Designing a minibinder against a DUF2442 domain

This site on a bacterial DUF2442 domain-containing protein posed a problem of mixed chemistry. A methionine, a tryptophan and a proline offered nonpolar surface, but they shared the site with acidic side chains, hydroxyls and exposed loop backbone. A binder had to cover the greasy parts without leaving the polar groups stripped of water and short of partners. All the structures and binding outcomes described here were computed rather than measured.

Target sequence: MKWIVEIINKEPYKITCKWNDNHINTVDLYSFILEKSKNVDNSYSQLINKDRFLQVKCDGSTLYWENGIKYQDIDGTLKPGPLDIAPELLYEMSIK

Starting minibinder, 64 residues: SREILEAVAIRAAEYIQNGKYDDAFELLALYSGDEEEAKEVVEHAKKPSGLGKIIKILEWFLFQ

The predicted pose of the binder on its target:
Amino acid sequence: MKWIVEIINKEPYKITCKWNDNHINTVDLYSFILEKSKNVDNSYSQLINKDRFLQVKCDGSTLYWENGIKYQDIDGTLKPGPLDIAPELLYEMSIK
Amino acid sequence: SREILEAVAIRAAEYIQNGKYDDAFELLALYSGDEEEAKEVVEHAKKPSGLGKIIKILEWFLFQ
Repeated sequence: MKWIVEIINKEPYKITCKWNDNHINTVDLYSFILEKSKNVDNSYSQLINKDRFLQVKCDGSTLYWENGIKYQDIDGTLKPGPLDIAPELLYEMSIK
Repeated sequence: SREILEAVAIRAAEYIQNGKYDDAFELLALYSGDEEEAKEVVEHAKKPSGLGKIIKILEWFLFQ
């Protein structure tokens, strides 16, 4: 399984990542964000904004954006949560 | 089914949080069919804090 240890560099819409095997490569997220933005309700559409995109963080597993989603907790309340991307998907995008 | 794999992820995450790593491994290996990757996933999941993150890591593994 592939996961991201840290962000090396970031610019709109490219993130240079260090992976768990110590390889460093760049993930270009523009096409992914553009495709997701076709659905106005898709949470990834917020990332088309360059300033929002640059707020990306790494948690030692993958890339995420703080407070990027709302989810309903088991008690019925809406809570903010991280918007993230599965690390295997980011890896596939990185080797294209 | 997806509901089954979601339940497996939750159960394995609880094992990991309680330090029952062999139980988590056996469950994940059974449902993924990949003993080597199940070992790597358990080792990776030991480090995150919080049950929610562990569940997400295990879901990423099971739904790949």

In the starting model, binder helix 3 lay against target M1, W3 and S61, while helix 4 reached target M1, D59, T62, D84, A86 and P87. Each variant was made from the best design so far, the incumbent, and compared with it.

1. Predicted binding to the target, given W60M, dropped. Binder W60, on helix 4, had rested against target T62, A86 and P87, and with methionine there the complex could not be modelled reliably. A thin, flexible chain was probably a poor substitute for the broad indole ring. The starting design remained the incumbent.

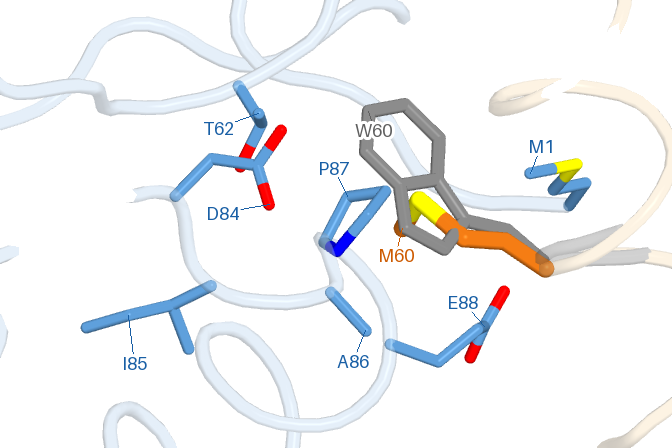
W60M on the earlier design's pose near target T62, A86 and P87, with the old side chain gray, the new one orange and target residues blue. The close-ups each come from a single predicted structure, whose polar contacts are dashed; some don't hold up in repeat predictions, and the text doesn't count them.

2. Following E37D, the complex was predicted to be less stable. Binder E37, on helix 3, had lain against target M1 and hydrogen-bonded to its backbone. Aspartate kept the charge but was a methylene shorter, perhaps too short for that bond, although the variant's placement was too uncertain to tell.

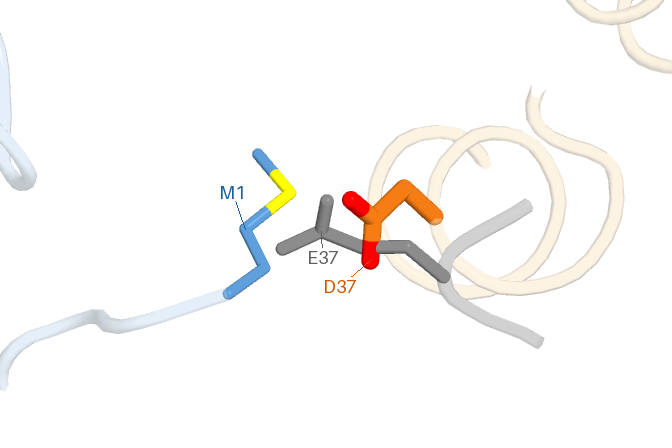
E37D beside target M1.

3. The W60L mutant was expected to bind less avidly than the incumbent. No dependable binding mode emerged once leucine replaced the ring that had covered target T62, A86 and P87. Together with the methionine result, this suggested that hydrophobicity alone was not enough here.

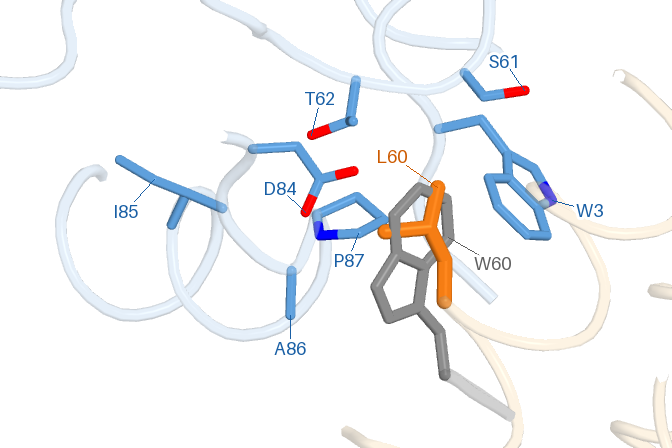
W60L with target W3, T62, A86 and P87.

4. With P48K, predicted binding rose. The proline, in the binder loop between helices 3 and 4, had made no lasting contact with the target, whereas lysine hydrogen-bonded to the backbone of target D59. A long side chain with a donor at its tip plausibly supplied what proline could not, and its positive charge may have suited the acidic surroundings. This variant became the incumbent.

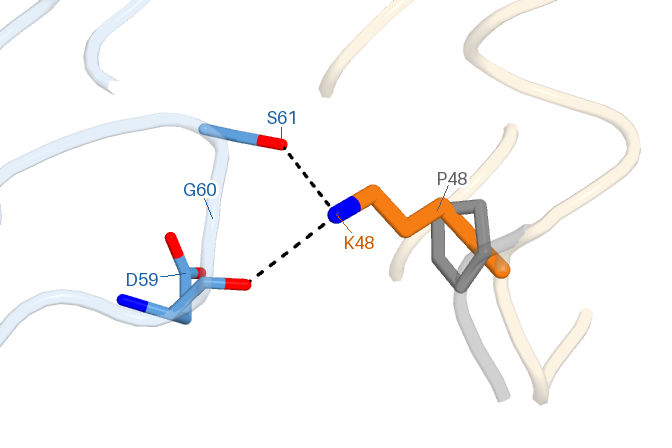
P48K beside target D59, G60 and S61.

5. After E40V, the modelled complex was less stable. In the incumbent, binder E40 on helix 3 only grazed target M1, W3 and N20, while valine settled against W3. That added packing did not explain the decline, though valine's weaker preference for helices may have contributed. Glutamate stayed.

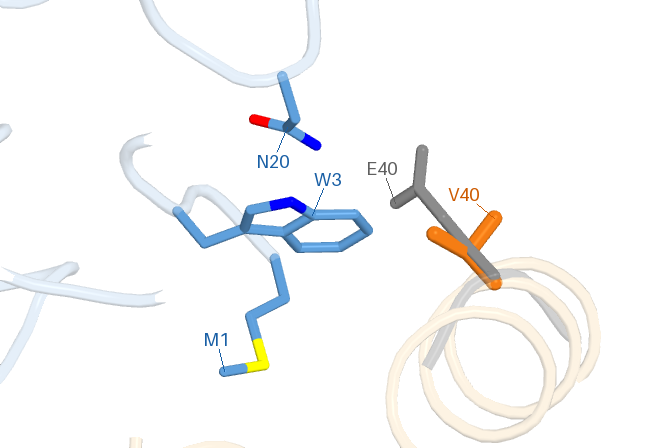
E40V with target M1, W3 and N20.

6. The H44Y mutant was predicted to bind far less avidly than the incumbent. Binder H44, on helix 3, had hydrogen-bonded to target W3 and S61 while leaning on W3. The tyrosine variant could not be placed with confidence. Its longer side chain may have crowded a spot where the compact imidazole could pack and hydrogen-bond at once.

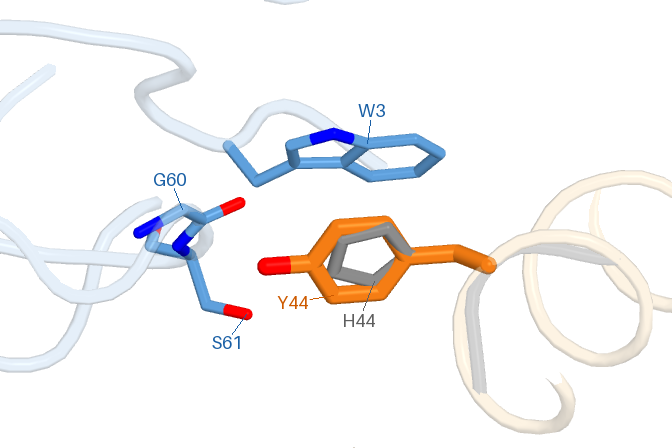
H44Y on the earlier design's pose, with target W3, G60 and S61.

7. Computed binding, given K48R, rose. Arginine kept the hydrogen bond to the backbone of target D59, and contacts shifted elsewhere: binder E40 took over from H44 in hydrogen-bonding to target W3, H44 nestled against target S61, and binder K56 packed against target D84. The longer, forked side chain may have let the binder seat itself more snugly. R48 was carried forward.

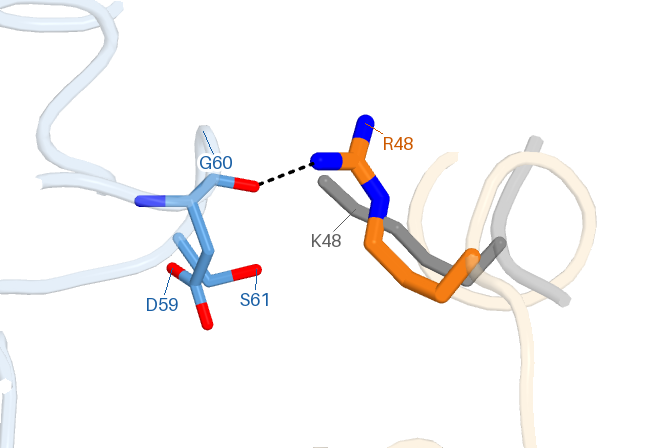
K48R beside target D59, G60 and S61.

8. Following L51N, the complex was predicted to be much less stable, and its geometry became uncertain. Binder L51, on helix 4, had no consistent contact with the target, so the interface offered no direct explanation. The leucine may have supported the binder's own fold, a job for which small, polar asparagine is poorly suited.

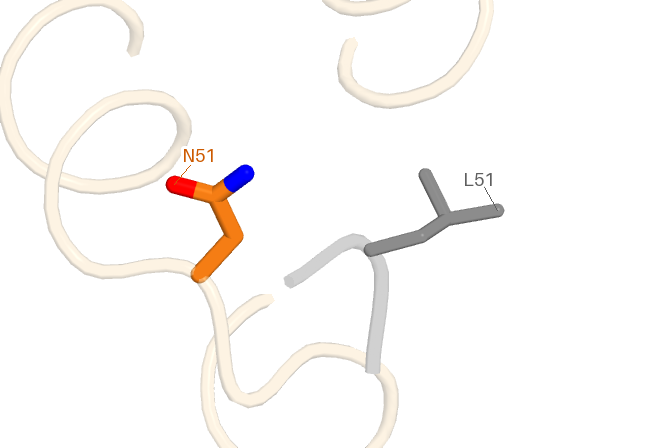
L51N on the earlier design's pose, with no target residue close enough to draw.

9. The K53H mutant was expected to bind far less avidly than the incumbent. Binder K53, on helix 4, had formed a salt bridge with target D59, and the variant found no convincing position on the target. Histidine, shorter and mostly uncharged at neutral pH, probably could not sustain that pairing.

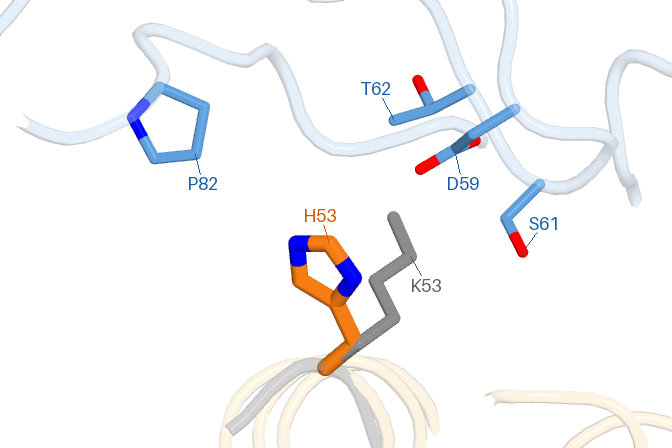
K53H on the earlier design's pose, with target D59, S61, T62 and P82.

10. With I57Y, predicted binding fell sharply. Binder I57, on helix 4, had sat against target W3. The tyrosine variant gave no trustworthy pose, but one reasonable inference was that its large ring and hydroxyl did not fit the space beside the target's indole.

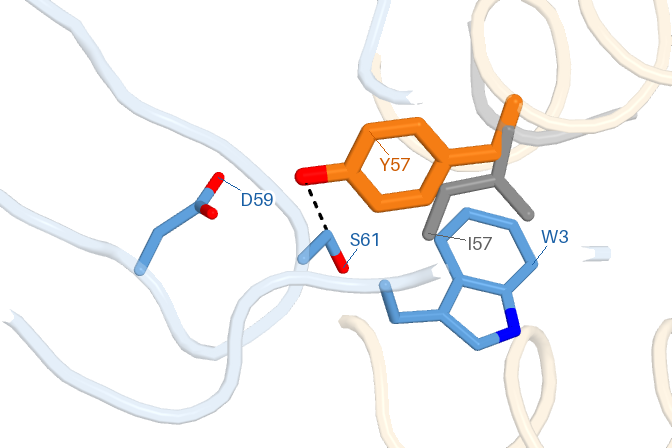
I57Y with target W3, D59 and S61.

11. After W60I, the computed complex was much less stable. In the incumbent, binder W60 spanned target T62, D84, A86 and P87, and isoleucine left the binding mode unresolved. Like methionine and leucine, it was smaller and nonaromatic, which pointed to a need for a wide, flat surface here.

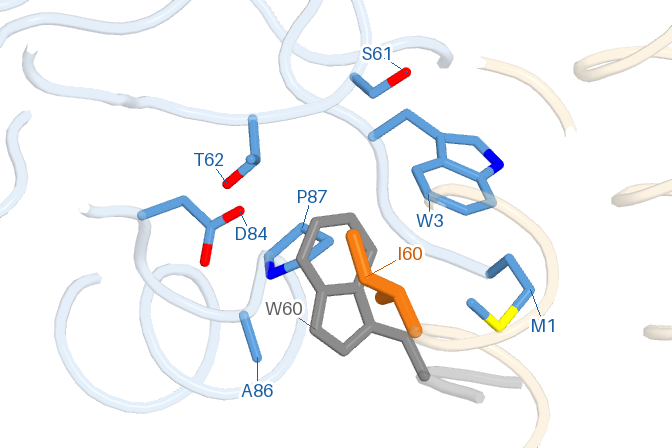
W60I with target W3, T62, D84, A86 and P87.

12. The K56R mutant was predicted to bind more avidly than the incumbent, and replaced it. On helix 4, arginine preserved the salt bridge to target D84, though not lysine's packing against that residue. Binder W60 now also touched target W3, while binder E37 came near the like charge of target E88. The guanidinium group's fit to a carboxylate, or the extra tryptophan packing, may have outweighed that repulsion.

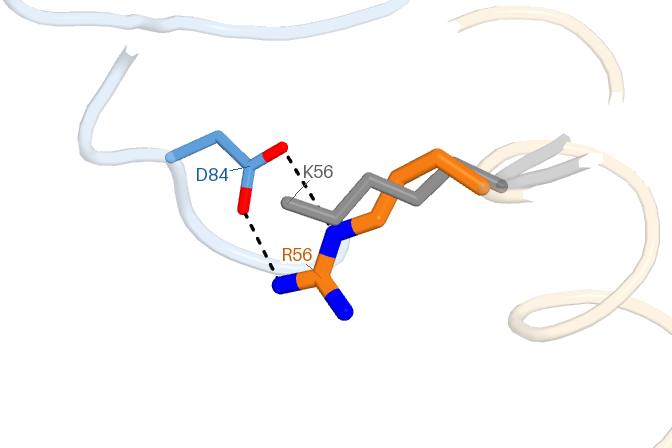
K56R beside target D84.

13. Predicted binding, given K53H in this new incumbent, dropped steeply. The salt bridge to target D59 disappeared, histidine merely brushed target D84, and binder W60 lost its contact with target W3. This supported the idea that position 53 needed both reach and a positive charge.

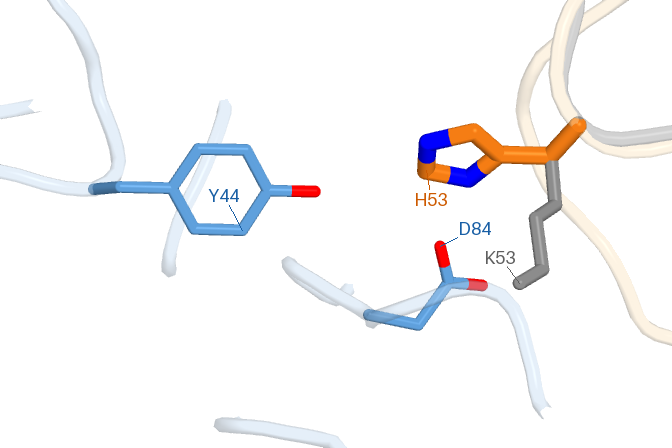
K53H with target Y44 and D84, the old binder laid onto the new pose.

14. Following L51N, now alongside R56, the modelled complex was much less stable. As before, the leucine had no persistent target partner and the variant could not be positioned reliably. An effect within the binder remained a plausible cause, but the contacts could not establish it.

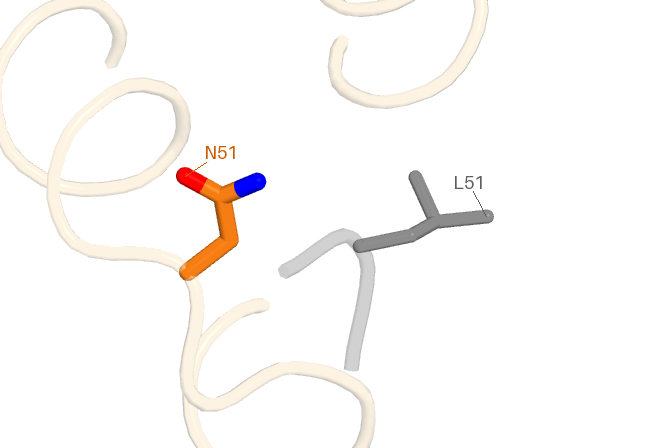
L51N laid onto the earlier design's pose, with no target residue near enough to be shown.

15. The R48T mutant was expected to bind far less avidly than the incumbent. Threonine lost the hydrogen bond to the backbone of target D59, presumably for lack of reach. Binder E40 traded its hydrogen bond to target W3 for packing, and binder E37 no longer packed against target M1. New contact between binder I57 and target S61, and relief of E37's approach to target E88, apparently did not compensate.

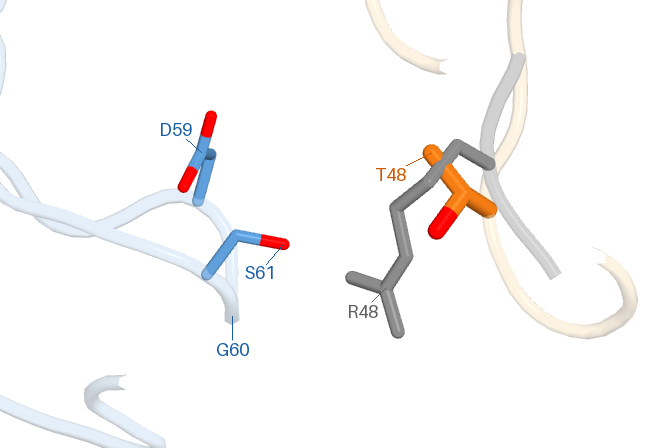
R48T beside target D59, G60 and S61.

16. With R56M, computed binding fell a long way. Methionine offered a long side chain but no charge to continue binder R56's salt bridge with target D84, and no well-defined complex emerged. Since both lysine and arginine had made that bridge, charge was probably the missing ingredient.

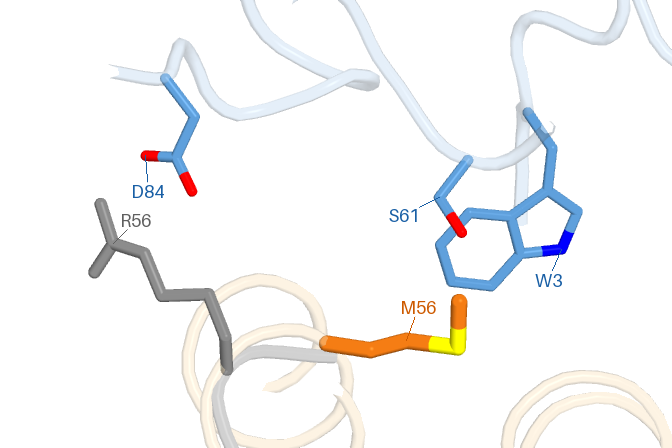
R56M on the earlier design's pose, with target W3, S61 and D84.

17. After R48P, which restored the binder's original loop residue, the complex was predicted to be much less stable. The hydrogen bond to the backbone of target D59 vanished, as did the one from binder E40 to target W3. As with threonine, easing the repulsion between binder E37 and target E88 did not seem to make up for a loop that no longer reached the target.

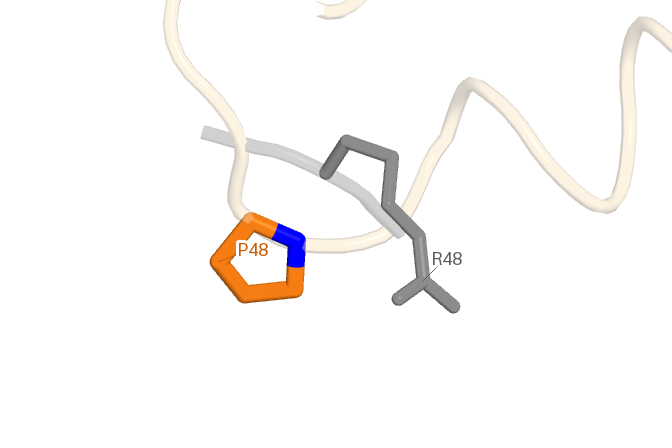
R48P with the old binder laid onto the new pose and no target residue close enough to draw.

The best design overall was variant 12, which differed from the start by P48R+K56R. It was predicted to bind far better than the starting design, and its interface was modelled with confidence.

Final sequence: SREILEAVAIRAAEYIQNGKYDDAFELLALYSGDEEEAKEVVEHAKKRSGLGKIIRILEWFLFQ

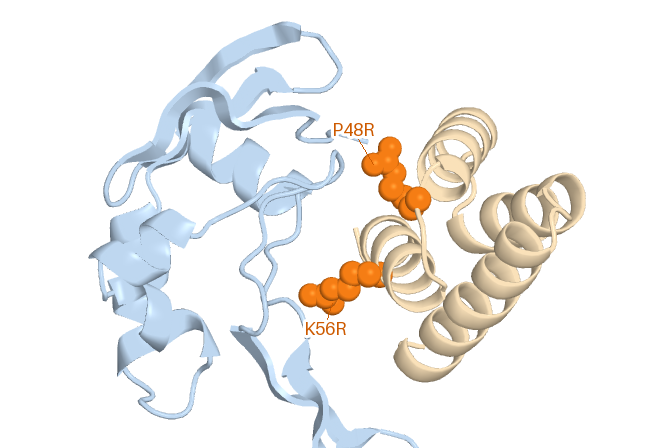
The whole final complex, with the target pale blue, the binder pale orange and the P48R+K56R side chains as orange spheres.

For this target, the predictions favored long, positively charged side chains facing its aspartates. Binder position 48 did best with arginine, ahead of lysine, donating a hydrogen bond to the backbone of target D59. Binder K53 paired with the side chain of the same aspartate, and position 56 paired with target D84, again doing better as arginine than as lysine.

On the nonpolar surface, the models favored a broad tryptophan at binder position 60, covering target W3, T62, D84, A86 and P87, and a compact isoleucine at 57 against target W3. Binder F61 and Q64 touched target M1 but were never varied. Helix 3 supplied the polar fit, with binder E37 reaching the backbone of target M1, E40 hydrogen-bonding to target W3, and H44 lying against W3 while hydrogen-bonding to target S61.

The predictions argued against smaller hydrophobic residues at binder position 60, tyrosine at 44 or 57, aspartate at 37 and valine at 40. They also strongly disfavored giving up the long cationic side chains at 48, 53 or 56, and putting asparagine in place of L51, even though that leucine made no lasting contact with the target.